A protein surface made mostly of loops sets a mixed chemical problem. Charged side chains, greasy side chains and polar backbone groups lie close together, and a binder must pay for the water it displaces from each polar group it covers. Here that surface belongs to the archaeal 50S ribosomal protein L30, and the binder is a nanobody. All structures and outcomes below are computed predictions, and none has been tested in the laboratory.

The target sequence: MYAVIRIRGTVSVKPDTRKTLEYLNLRRANNLSIWPETNQFKKAIKKIEPMVTFGKIDEETLTKLIEKRGKMIEGKLDTKKIVAELKNGKSANEVGLVNCFTLSPPKKGFERKGVKKPYNLGGAYGDRKEKINELIMRMI

The starting nanobody: QVQLVESGGALVQPGGSLRLSCAASGFTSDILLVRWYRQAPGKEREWVAGMDVNIGKKSYEDSVKGRFTISRDDARNTVYLQMNSLKPEDTAVYYCNVDSDRDYWGQGTQVTVSS

Residues are numbered sequentially along each chain, with no antibody numbering scheme. Mutations are always in the binder. Each candidate is built from, and compared with, the working design, meaning the best one so far.

How would you rate L33T with D99Q: helpful, harmful or neutral? The pair is predicted to hurt badly. In the working design, L33 in CDR1 rests against the target's I73 and V98, and D99 in CDR3 forms a salt bridge with the target's K71. The candidate has no reliable placement on the target. Threonine offers less hydrophobic surface and glutamine has no charge, so either mutation could be responsible.

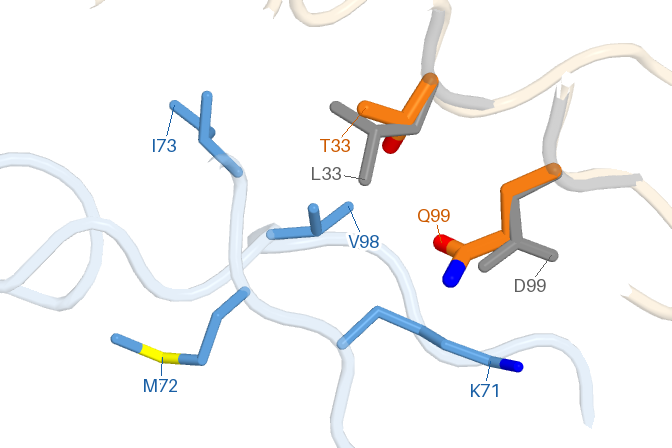
L33T and D99Q laid onto the earlier design's pose near target K71, I73 and V98, with old side chains gray, new ones orange and target residues blue. Each close-up shows one of several predicted models, with close polar atoms joined by dashes; the text follows the consensus of the predictions, so the two can differ.

What is the likely effect of R35L with M51F? A large loss in predicted binding. R35 in CDR1 hydrogen-bonds to the backbone of target M72 and I73, while M51 in CDR2 only grazes I73. After mutation, no dependable complex emerges. Leucine's side chain cannot make those bonds, which is a plausible cause, though the bulkier phenylalanine may contribute.

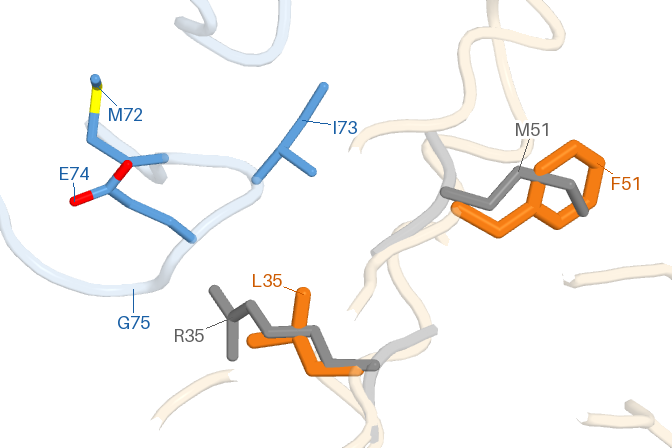
R35L and M51F laid onto the earlier design's pose, beside target M72, I73, E74 and G75.

True or false: N54L strengthens binding to the target? True, predicted binding improves. This CDR2 asparagine only brushes target N25, R27 and C100, whereas leucine settles against N25. Elsewhere, binder K57 trades its close contact with target N93 for a hydrogen bond to that residue's backbone, and the backbone of binder S100 bonds to target K71. Leucine probably fills the space better without burying an unpartnered amide. N54L joins the working design.

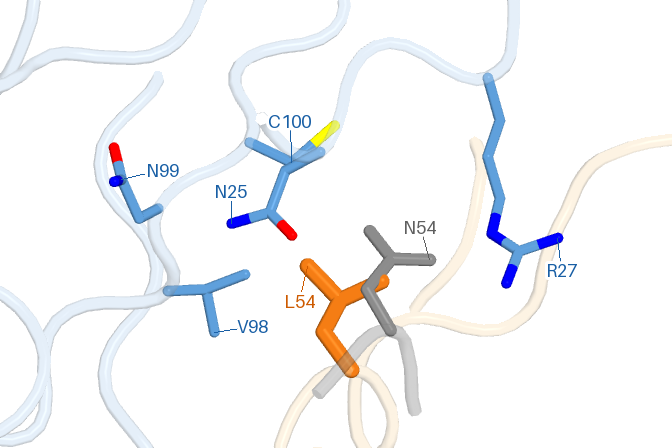
N54L beside target N25, R27, V98 and C100.

Does D30A with L33F help, hurt or make no difference? In the prediction it hurts severely. D30 in CDR1 lies against target R28 and forms a salt bridge with it, and L33 covers target I73 and V98. The candidate finds no credible binding position. Alanine removes the charge pairing and phenylalanine adds bulk, and this result cannot separate the two.

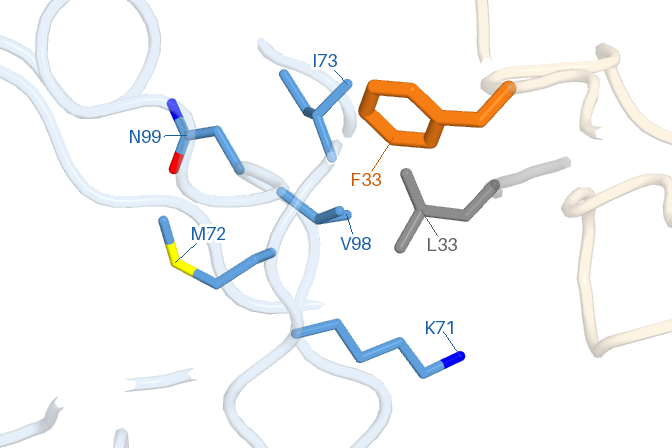
L33F near target K71, M72, I73 and V98.

What would you expect from L54N with I55V? Likely a loss in binding. The restored asparagine hydrogen-bonds to target R27, replacing leucine's contact with N25. Next door in CDR2, I55 leans on target N93, but the shorter valine only skims N25. The new hydrogen bond apparently fails to repay the lost packing, so the working design stays as it is.

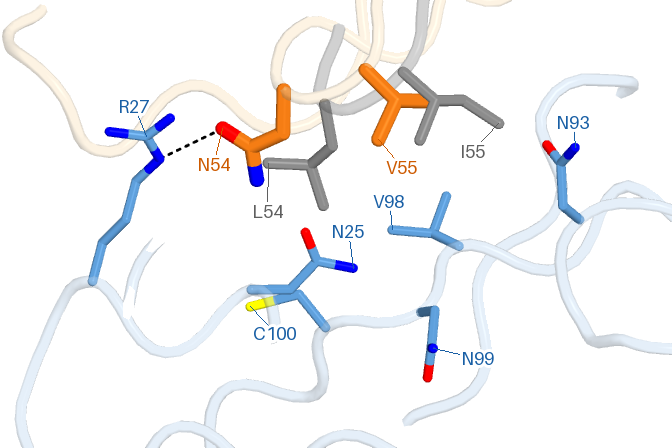
L54N and I55V among target N25, R27, N93 and V98.

True or false: G50P tightens binding? False; predicted binding is far weaker. G50 in CDR2 has only a glancing contact with target I73, and with proline the complex cannot be placed with confidence. So light a contact explains little. Proline may crowd the site or distort the binder, since its ring restricts the backbone and removes a hydrogen-bond donor.

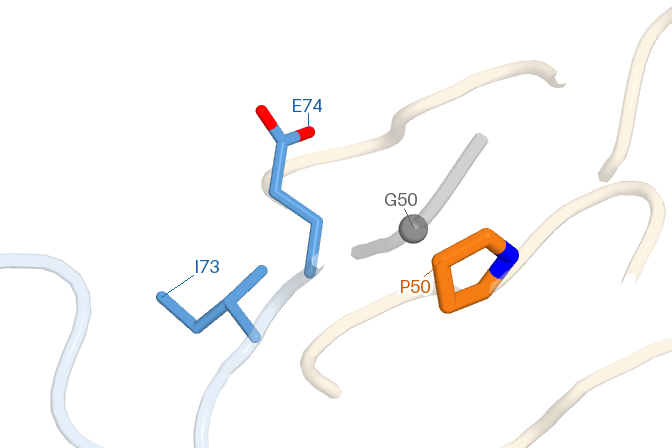
G50P next to target I73 and E74.

How does I55T rate: helpful, harmful or neutral? It is predicted to help. Isoleucine simply rests against target N93, while threonine keeps that contact and adds a hydrogen bond. Binder K57 regains its close contact with N93 and bonds to the backbone of target E94, and binder L32 meets target C100. Threonine retains isoleucine's branched shape but carries a hydroxyl, which seems well suited to an asparagine neighbour. I55T is carried forward.

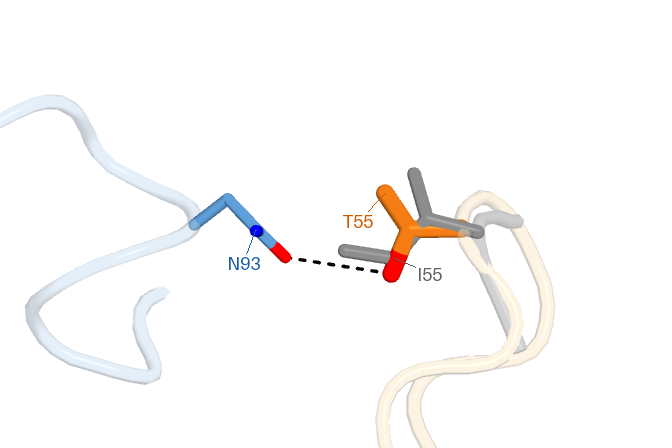
I55T beside target N93.

What is the likely effect of L33F alone? A steep drop in predicted binding. Leucine sits against target I73 and V98, but phenylalanine leaves the binder without a trustworthy placement. This mutation is therefore enough to do the damage without D30A. Both side chains are hydrophobic, so the rigid ring is probably the wrong size or shape for the space.

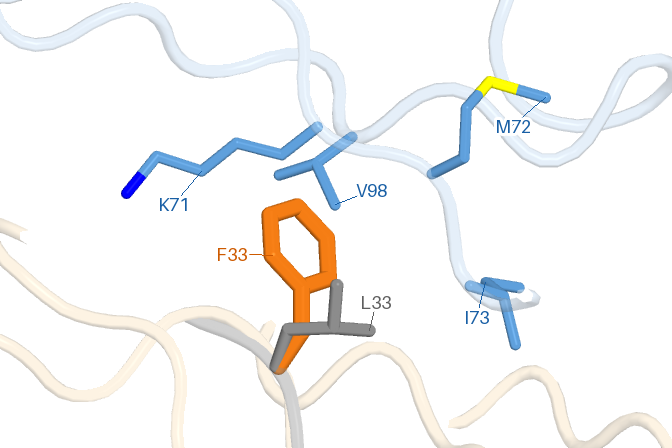
L33F laid onto the earlier design's pose, near target K71, I73 and V98.

True or false: S29G with D99N strengthens binding? True, according to the prediction. Position 29 in CDR1 has only faint contact with target R28, before and after. At binder position 99, asparagine stays against target K71 and replaces the salt bridge with a hydrogen bond, while binder R35 loses contact with target G75. A negative charge at 99 thus appears dispensable. The gain could come from the amide, from glycine's backbone freedom or from both, and both mutations are kept.

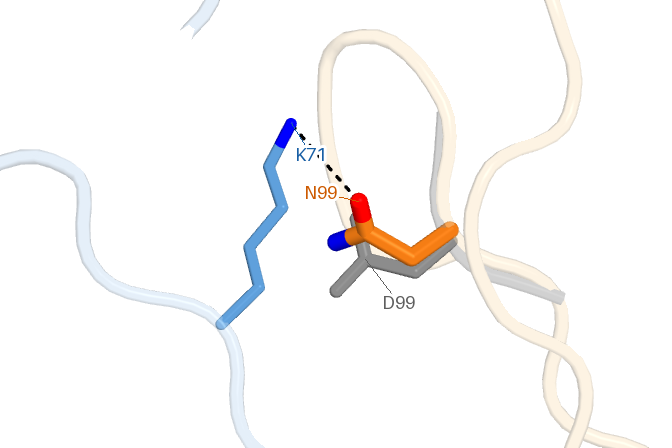
D99N beside target K71.

Is V34A with K57R helpful, harmful or neutral? Harmful, by prediction. Position 34 in CDR1 makes no lasting target contact in either form. K57 in CDR2 lies along target I73 and N93 and bonds to the backbone of N93 and E94. Arginine keeps all of this and also presses against E94, so the contacts do not explain the loss.

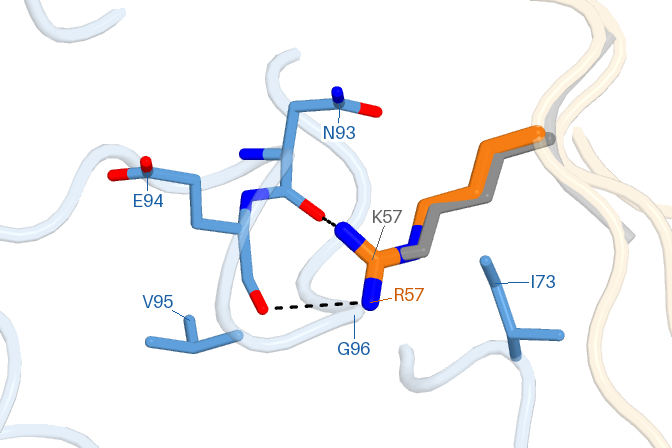
K57R near target I73, N93 and E94.

What is K57R with R102E likely to do? It is expected to weaken binding. Position 102 in CDR3 has no persistent contact with the target as either arginine or glutamate. R57 again preserves lysine's interactions and adds contact with target E94. Suspicion falls on the mutation shared with the previous candidate, although the charge reversal could also matter.

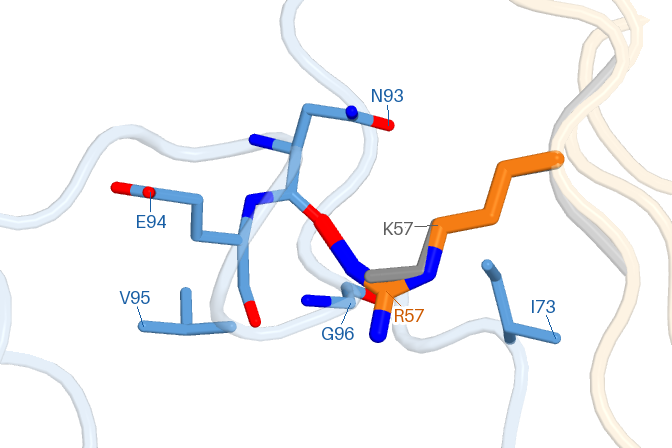
K57R alongside target I73, N93, E94 and G96.

True or false: T55S with S59Y improves binding? False; the predicted loss is large. T55 hydrogen-bonds to target N93, and S59, also in CDR2, lightly touches target I73. The candidate yields no convincing complex. Serine keeps the hydroxyl but loses a methyl group, while tyrosine puts a large ring close to the target. Crowding is a reasonable guess, but neither mutation is tested separately.

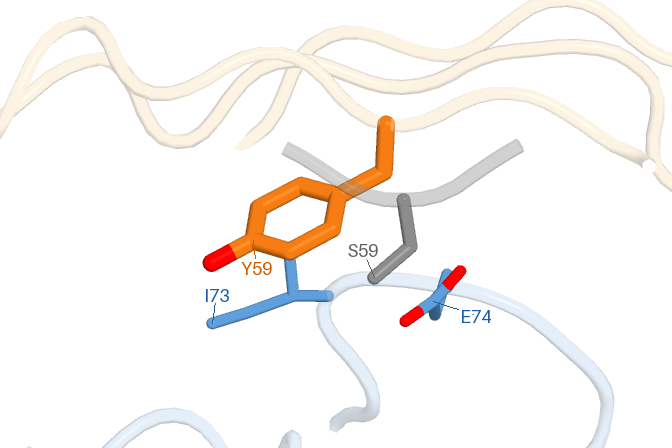
S59Y next to target I73 and E74.

How would you rate K57R by itself? It is predicted to hurt. Arginine keeps lysine's contacts with target I73 and N93, including the backbone bond to N93, but the bond to the E94 backbone disappears, as does the one from binder T55 to N93. Those losses cannot be the whole story, because the other arginine candidates keep the E94 bond and also fall short. Lysine's compact tip may simply fit here better than arginine's broad, flat one.

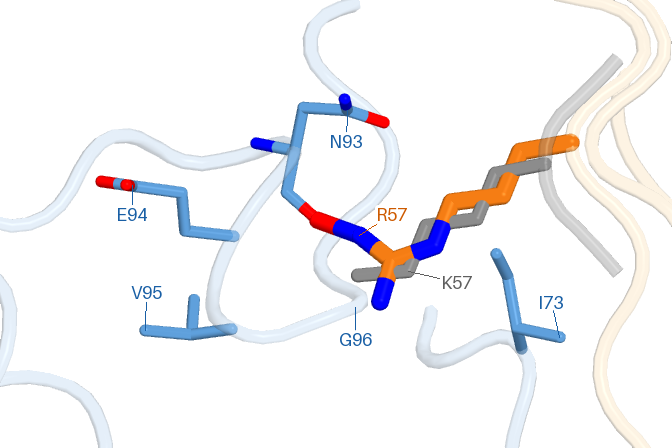
K57R with target I73, N93 and E94.

What is the likely effect of R35K with L54F? A large fall in predicted binding. R35 bonds to the backbone of target M72 and I73, and L54 rests on target N25. With both mutated, the binder has no reliable position. Lysine keeps the charge but lacks arginine's reach and spread of hydrogen-bond donors, while phenylalanine may overfill leucine's space. Either could account for the result.

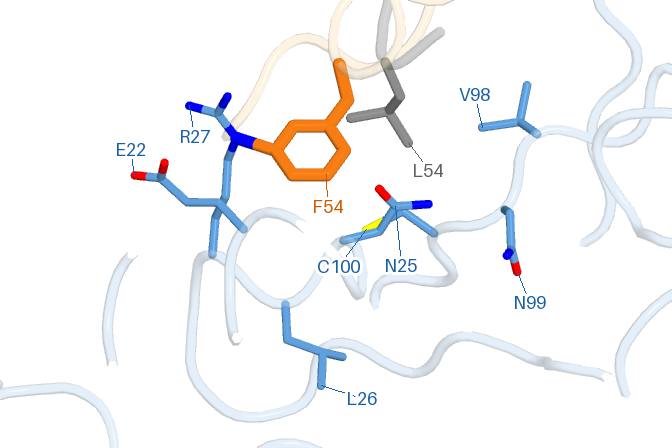
L54F among target N25, L26, R27, V98 and C100.

True or false: L33I strengthens binding? False; modelled binding gets weaker. Isoleucine keeps target V98 but exchanges I73 for K71, and the binder's framework residue W47 also loses its packing against I73. Binder Y37 gains a bond to the backbone of target E74, and L54 reaches target C100, yet these do not compensate. Moving the side-chain branch toward the backbone seems to leave I73 less well covered.

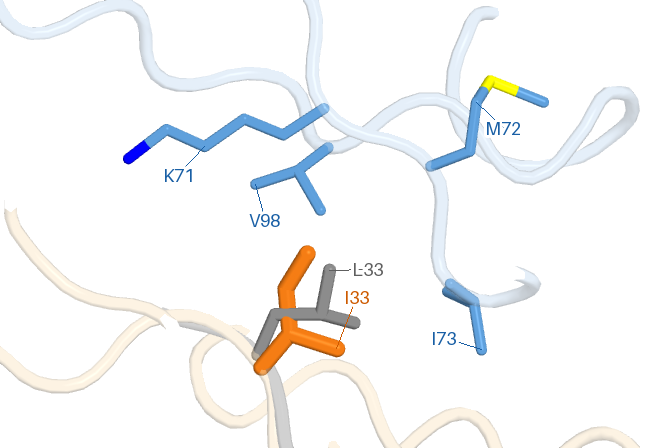
L33I near target K71, I73 and V98.

Does K58T with D103E help, hurt or change nothing? It helps, in the prediction. K58 in CDR2 has no stable target contact and threonine only grazes target I73, while position 103 in CDR3 makes no steady contact in either form. The changes appear elsewhere. The backbone of binder T28 bonds to target R28, L33 reaches target K71, and binder D52 meets target V98. Meanwhile, R35 loses its bond to the I73 backbone, and binder N99 and S100 lose their hydrogen bonds to K71. The interface may be settling differently, but the contacts give no clear cause and neither mutation can take sole credit. Both are kept.

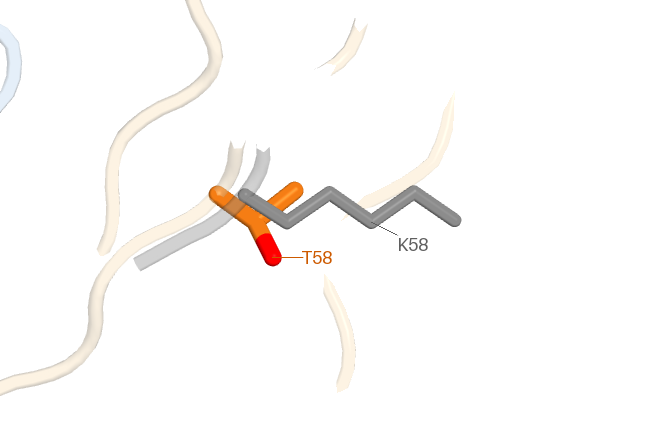
K58T, with no target residue close enough to be drawn.

That candidate is the best overall. It carries S29G, N54L, I55T, K58T, D99N and D103E, has a confidently modelled interface, and is predicted to bind far better than the starting nanobody.

The final sequence: QVQLVESGGALVQPGGSLRLSCAASGFTGDILLVRWYRQAPGKEREWVAGMDVLTGKTSYEDSVKGRFTISRDDARNTVYLQMNSLKPEDTAVYYCNVNSDREYWGQGTQVTVSS

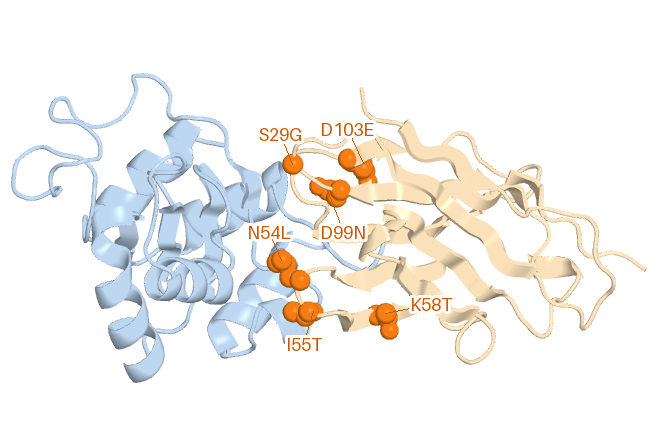
The whole final complex, with the target pale blue, the binder pale orange and side chains that differ from the start as orange spheres.

What does this target want from a binder? The predictions favor a closely fitted cover over its I73 and V98, built from binder L33 with W47 and D52. Leucine suits position 33 better than isoleucine or phenylalanine. Around this centre they favor polar partners for the target's backbone: R35 for M72, W47 for I73, and K57, in preference to arginine, for N93 and E94.

Among the surrounding binder positions, leucine at 54 suits target N25, and threonine at 55 offers target N93 a hydrogen bond. The best design also keeps the acidic D30 against target R28, a neutral asparagine at 99 against target K71, and the small S59 bonded to target E74, though none of these is tested alone.

The predictions argue against proline at 50 and an aromatic ring at 33. They also suggest caution with rings at 51, 54 and 59 and with replacing R35, although that evidence comes only from paired mutations. At this site, they favor matching a side chain's shape as carefully as its charge or hydrophobicity.